Student: What is the target, and what is its site like?

Tutor: It is an alphaproteobacterial protein containing a class I aminoacyl-tRNA synthetase anticodon-binding domain. The site spans helices and loops, mixing aromatic and other hydrophobic side chains with charged ones.

Student: The target sequence is: MRDNLATLAEAGDWWTVCTAPLAPQITAAEVTTAAADLLPAGDLSADIWGDWTKAVAAETGAKGRGLFMPLRLALTGREKGPEIAPMLAFMGRDRIQARLRGETA

The starting design, a 71-residue minibinder, is: SYEEYKREVYGGTPGERARRNRLYAQYFKEMRKADAEVRRNAPGGASEAEILRRIRARVDKLAIKYARLLA

Computed backbone of the complex, before any changes:
């Protein structure tokens, strides 16, 4: 049962996920390495998510769960949670790329 | 597709998923704003640890707000 205490813990955890060192969970290195290489230059607004993930799909052939779950697990260590796009600016480029490459950041 | 993935992973109605997604987006926007405000207003010479402690205080209040909205 999800109640206020569980929801409070979940909300607090996401700040930590974005701003503190995390050992990434790599389940599809070919997908996450491509994502690190293809991260668009410039502003990391939520708007880049569509084009970025399409580029990764085109590069790797991954789609659906096989594309999005490896990205989520590498970036957050969690199978569920908020959409990734709004988190990108808060994590920052270096942390995103390090996590996608399997490096604690 | 990304929408199919979200339906498979999260379930619920499209309206429920949309509401949840909007609330999380607002939450992250407010967290980023709090981070920036704390850093802008920090005393000169403040350590990163002191800055993060001040941000944590703001974030804990935001977490309570959004937990209630997401309940």
């Amino acid at each position: 049962m999800r109640d206020n205490l569980a929801t409070l813990a979940e909300a607090g955890d996401w700040w930590t996920v974005c701003t503190a060192p995390l050992a990434p969970q790599i389940t599809a290195a070919e997908v996450t390495t491509a994502a690190a290489d293809l991260l668009p230059a410039g502003d990391l607004s939520a708007d880049i998510w569509g084009d970025w993930t399409k580029a990764v799909a085109a590069e790797t052939g991954a789609k659906g769960r096989g594309l999005f779950m490896p990205l989520r697990l590498a970036l957050t260590g969690r199978e569920k949670g908020p959409e990734i796009a709004p988190m990108l600016a808060f994590m920052g480029r270096d942390r995103i790329q390090a996590r996608l490459r399997g490096e604690t950041a | 597709s990304y929408e199919e993935y979200k339906r498979e992973v999260y379930g619920g109605t499209p309206g429920e998923r949309a509401r949840r997604n909007r609330l999380y987006a607002q939450y992250f926007k407010e967290m980023r704003k709090a981070d920036a405000e704390v850093r802008r207003n920090a005393p000169g010479g403040a350590s990163e640890a002191e800055i993060l402690r001040r941000i944590r205080a703001r974030v804990d209040k935001l977490a309570i707000k959004y937990a209630r909205l997401l309940a």

How do they meet?

Tutor: Binder helix 1 lies against target F68, M69 and E83, helix 2 against target W15, P82 and F90, and helix 3 against target L8 and W15. All structures and binding outcomes here come from computation, not measurement.

Student: What does the first trial, Y2→D in binder helix 1, do?

Tutor: It ranks about the same, so the starting design stays. Tyrosine rests against target W49, F68 and E83, while aspartate finds no lasting partner. Changes elsewhere, including a new salt bridge from binder E8 to target R65, may offset the loss.

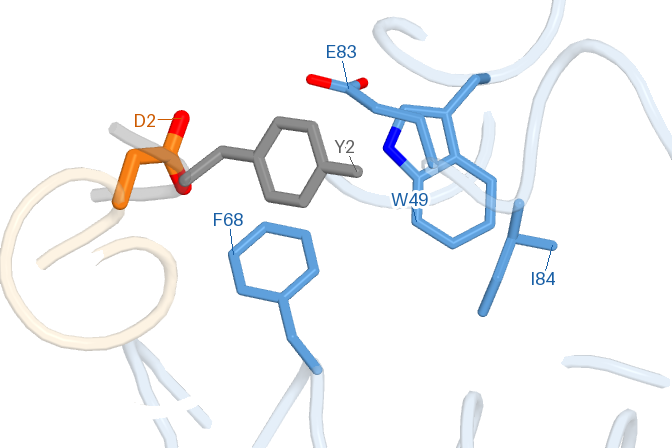
Y2→D beside target W49, F68 and E83, with the old side chain gray, the new one orange and target residues blue. These views use one predicted model apiece and draw its polar contacts as dashes; a bond that most other predictions lack is treated as absent in the text.

Student: And Y2→W together with A25→G in helix 2?

Tutor: The pair ranks lower, and the binder cannot be placed reliably. Tryptophan might crowd the tyrosine's spot. Binder A25 has no stable target contact, but glycine could loosen its helix. Either mutation may be responsible.

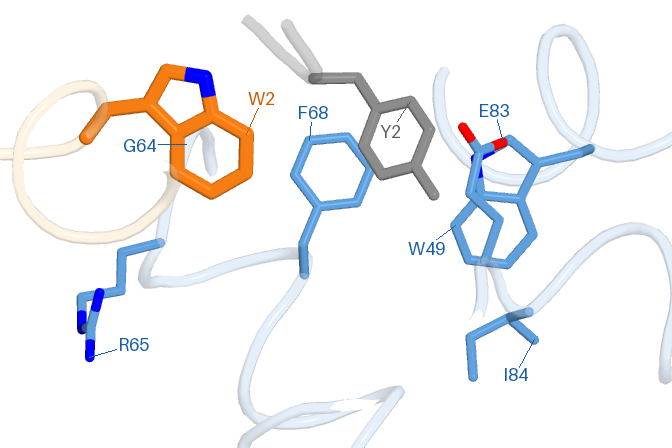
Y2→W laid onto the earlier design's pose, near target W49, F68 and E83.

Student: What about R32→W in helix 2?

Tutor: The ranking hardly moves, and arginine stays. Both side chains lie against target F90, so the indole ring may simply substitute for arginine's long chain and flat tip.

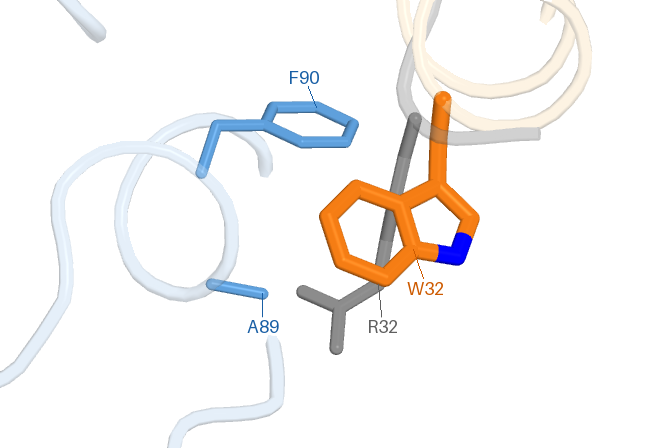
R32→W with target A89 and F90.

Student: How does F28→Y, in the same helix, fare?

Tutor: It ranks lower. Phenylalanine sits among target W14, C18, P82, M87 and F90. The variant's placement is uncertain, but a hydroxyl would plausibly be costly to bury in such nonpolar surroundings.

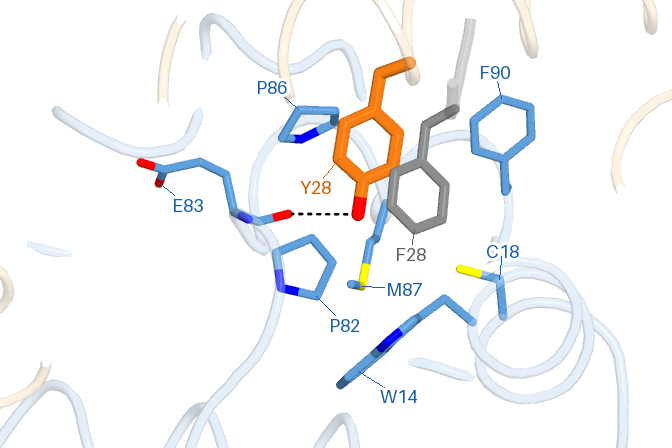
F28→Y among target W14, C18, P82, M87 and F90.

Student: Back in helix 1, what comes of Y5→I with V9→A?

Tutor: This design ranks lower. Binder Y5 originally covers target G64, R65, F68 and M69, and binder V9 meets target M69 and K80. Shrinking both probably removes useful packing, although no dependable arrangement emerges to show it.

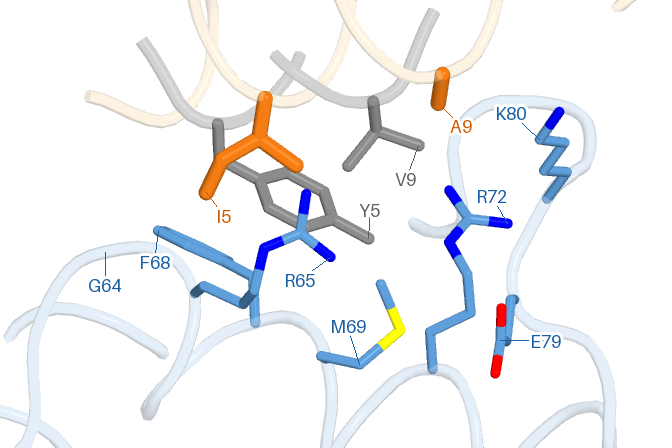
Y5→I and V9→A near target R65, F68, M69 and K80.

Student: Suppose helix 2 takes F28→M and M31→F.

Tutor: That ranks lower too, with no trustworthy bound structure. Flexible methionine replaces the ring beside target M87 and F90, while a rigid ring replaces the methionine against target W15. Either could fit poorly.

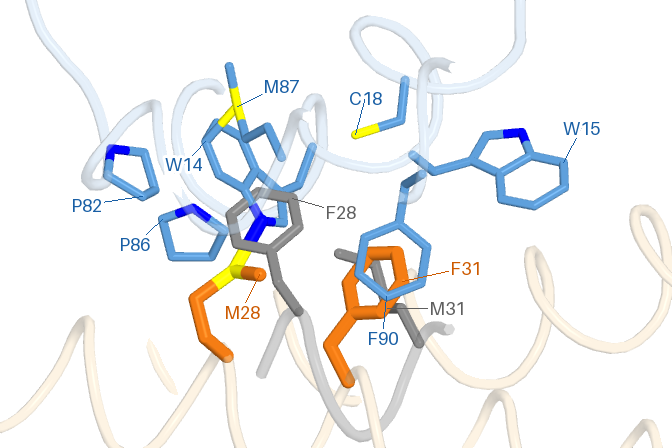
F28→M and M31→F with target W14, W15, M87 and F90.

Student: And F28→L with M31→A?

Tutor: This ranks higher and becomes the best design so far. The binder shifts: its L28 keeps target M87 and F90 but trades W14, C18 and P82 for W15 and P86, while its A31 still meets target W15. Helix 1 also rearranges its contacts, with binder Y2 gaining a hydrogen bond to target W49. The smaller side chains may let helix 2 settle differently, but neither earns the credit alone.

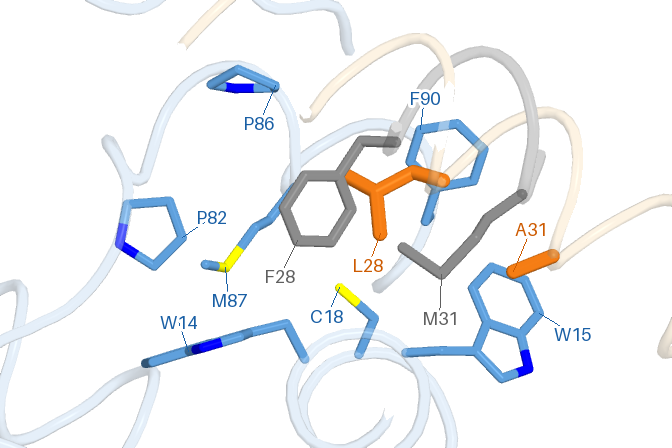
F28→L and M31→A with target W15, P86, M87 and F90.

Student: With those carried forward, what does K29→L in helix 2 do?

Tutor: It ranks about level and is not kept. Lysine only grazes target F90, whereas leucine settles against it, so added hydrophobic contact does not necessarily improve predicted binding.

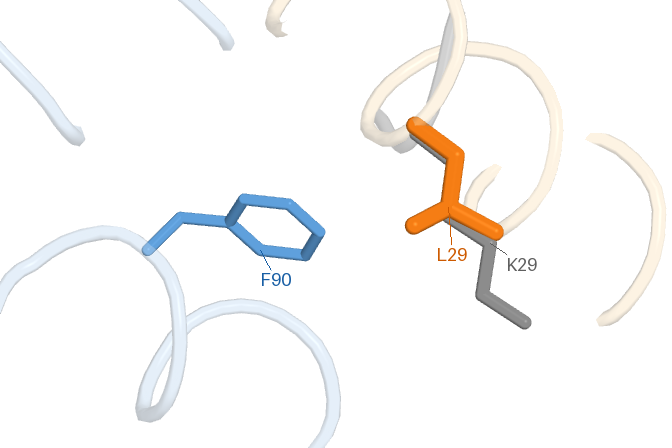
K29→L beside target F90.

Student: What about S1→R, at the binder's N-terminus?

Tutor: Arginine ranks lower. Serine brushes target F68, and arginine only brushes target K63 and G64. Positive charge near that lysine may be unfavorable, and binder Y24 loses target P86, but these contacts give no firm explanation.

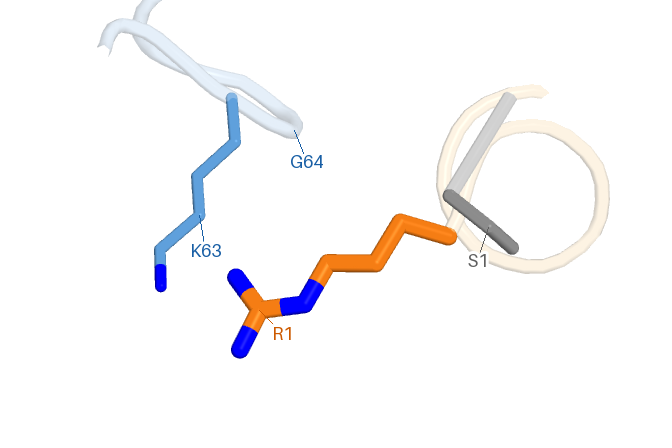
S1→R near target K63 and G64.

Student: How about R32→P in helix 2 with V59→I in helix 3?

Tutor: Together they rank lower. Binder position 32 still meets target W15 and F90, and position 59 still meets target G12 and W15. Contacts shuffle elsewhere, and binder Y2 loses its hydrogen bond to target W49. Proline could distort the helix, though the trial does not separate it from isoleucine.

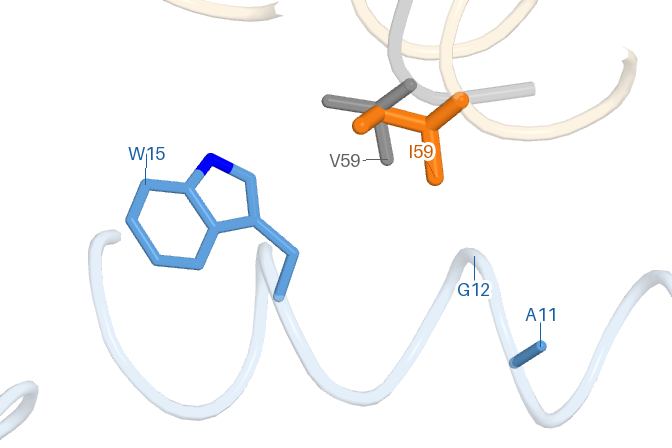
V59→I with target A11, G12 and W15.

Student: What happens when Y2→D is tried on the current design?

Tutor: Now it ranks higher, giving a new best design so far. Aspartate gives up tyrosine's hydrogen bonds to target W49 and E83 but stays against F68. Meanwhile, binder N21 gains a hydrogen bond to target E83 and contact with P86. Removing the ring may free that glutamate for a new partner in the shifted pose. A mutation's effect can depend on the design around it.

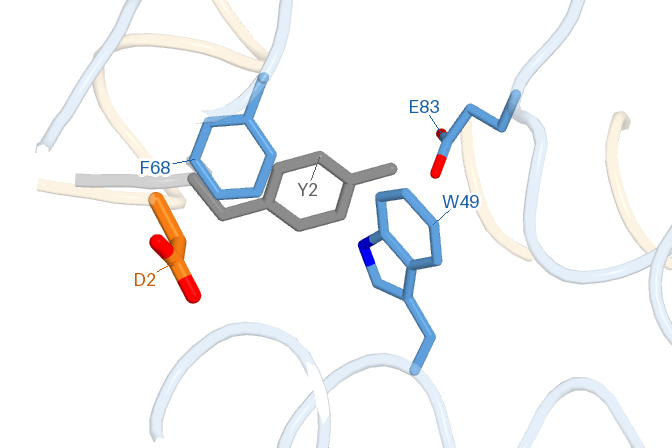
Y2→D with target W49, F68 and E83.

Student: From there, what does D35→R in helix 2 do?

Tutor: It ranks far lower. Aspartate lies against target W15 and hydrogen-bonds to it, presumably accepting from the indole NH. Arginine's side chain cannot accept that bond, and the prediction settles on no clear placement.

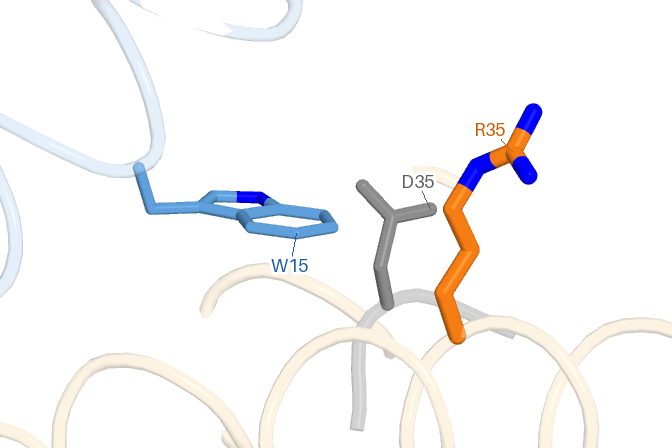
D35→R beside target W15.

Student: And D35→V?

Tutor: Valine also ranks far lower, again without a reliable pose. It is close to aspartate in size but has no acceptor for target W15. Two very different replacements faring so poorly suggests that the hydrogen bond matters.

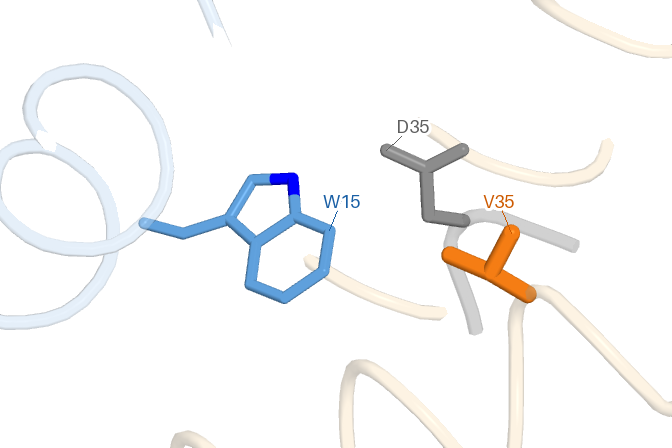
D35→V beside target W15.

Student: In helix 3, what comes of A67→L?

Tutor: The rank is essentially unchanged, so alanine remains. Leucine turns a faint touch on target L8 into packing against T7, L8 and A11. However, binder R56 loses its salt bridge to target D13, and the effects may cancel.

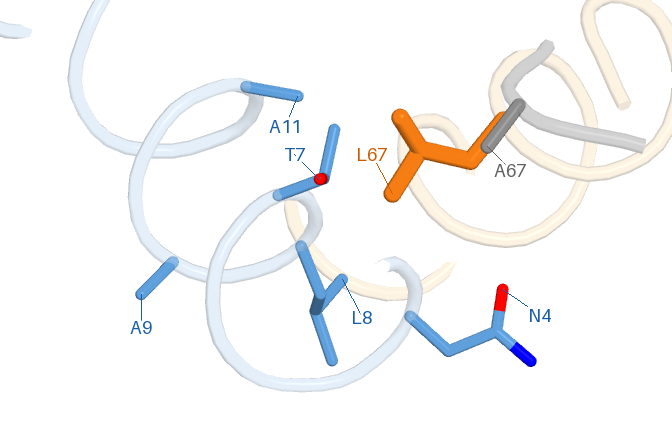
A67→L near target T7, L8 and A11.

Student: What about Y24→F in helix 2?

Tutor: Phenylalanine ranks higher, making this the best design so far. The ring keeps target W14, P82, P86 and M87 and adds L8, although binder L28 loses target W15. This patch is largely nonpolar, so dropping the hydroxyl probably makes the ring easier to bury.

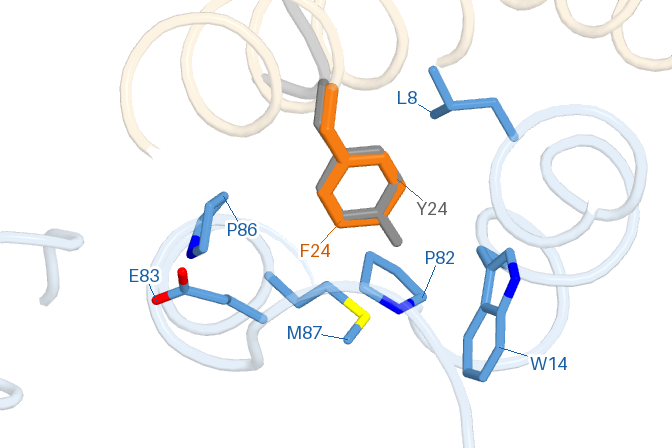
Y24→F among target L8, W14, P82, P86 and M87.

Student: How does that design fare with D35→W and A67→H?

Tutor: It ranks far lower. Tryptophan lies against target W15 and T19 without aspartate's hydrogen bond, and histidine loses alanine's contact with target L8. The earlier single mutations point toward binder position 35, but histidine may contribute.

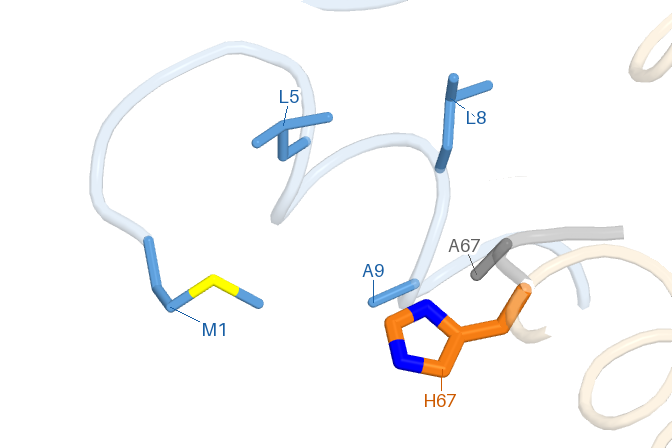
A67→H near target M1, L5, L8 and A9.

Student: And R32→L by itself?

Tutor: Leucine ranks lower. Arginine spans target W15 and F90, while leucine reaches only W15. Reach may matter, which fits tryptophan keeping target F90 and ranking level earlier. Proline keeps both contacts in its lower-ranking pair, but may carry a separate backbone cost.

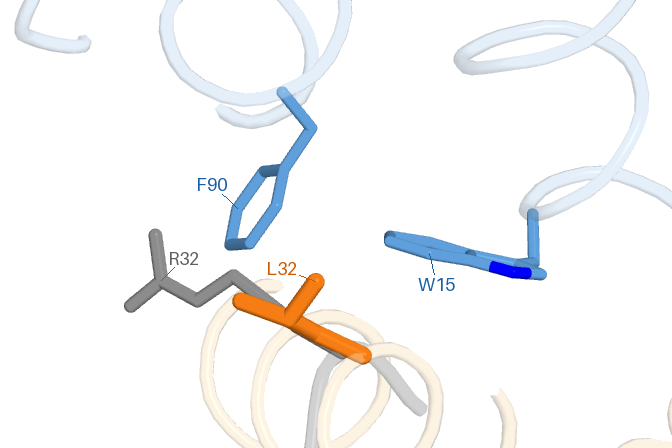
R32→L with target W15 and F90.

Student: What do D2→S in helix 1 and D60→S in helix 3 do?

Tutor: They leave the ranking about where it is, and neither is kept. Binder position 2 has less contact with target F68, position 60 loses a glancing touch on target G12, and binder Y10 stops packing against target R72. Neither negative charge appears essential.

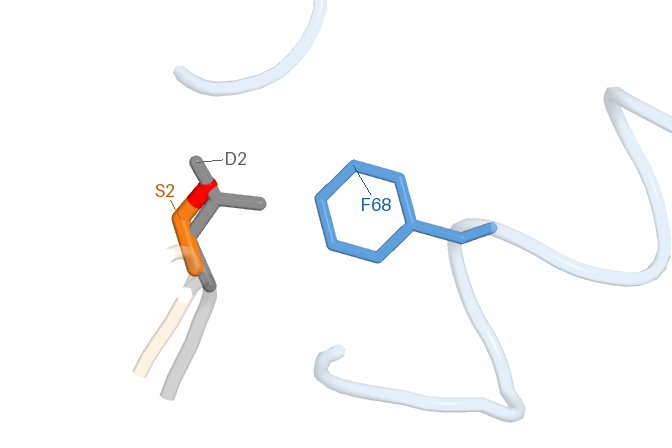
D2→S beside target F68.

Student: What about K6→Y in helix 1?

Tutor: It ranks higher and is carried forward. Lysine's salt bridge with target E83 gives way to a ring that rests against target F68 and E83 and hydrogen-bonds to W49. Binder D2 also gains a hydrogen bond to the backbone of target G64, and binder Y5 picks up target M69. The new tyrosine takes over the former partners of binder Y2, perhaps from a better angle one helical turn along.

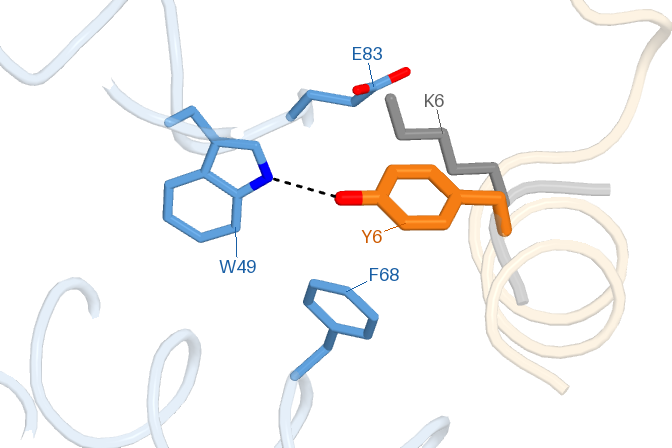
K6→Y with target W49, F68 and E83.

Student: Which design is best overall?

Tutor: The one carrying Y2→D, K6→Y, Y24→F, F28→L and M31→A. It ranks far higher than the start, and its interface is predicted with confidence. Its sequence is: SDEEYYREVYGGTPGERARRNRLFAQYLKEARKADAEVRRNAPGGASEAEILRRIRARVDKLAIKYARLLA

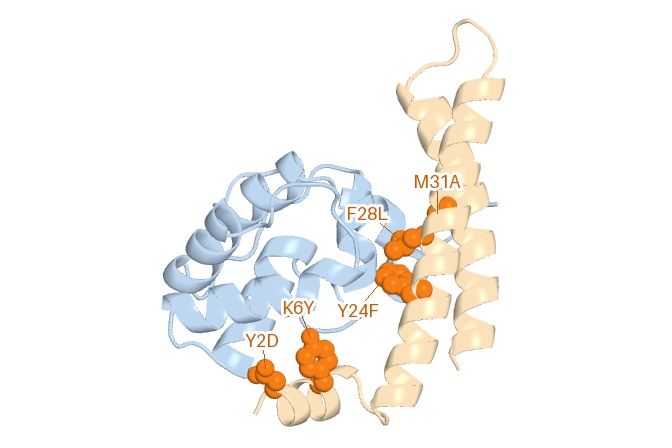
The whole final complex, with the target pale blue, the binder pale orange and side chains that differ from the start as orange spheres.

Student: So what does this target want from a binder?

Tutor: On binder helix 2, the predictions favor nonpolar side chains, F24 and L28, against the patch formed by target W14, P82, P86, M87 and F90, with leucine supported only in combination with a small A31. Around target W15, they favor a short hydrogen-bond acceptor, binder D35, and a long side chain such as binder R32 that also reaches target F90.

On binder helix 1, they favor a small polar residue at position 2 and tyrosine at 6, facing target W49, F68 and E83. Binder Y5 covers target F68 and M69. Binder Y10 and N21 hydrogen-bond to target R72 and E83 respectively, though neither is tested by mutation.

Above all, the predictions argue against replacing binder D35. They also disfavor tyrosine at binder positions 24 and 28, leucine at 32 and arginine at 1. Less certainly, they disfavor shrinking binder Y5 and V9 together or putting glycine or proline into helix 2. Extra hydrophobic contact at binder position 29 or 67 brings no clear predicted gain.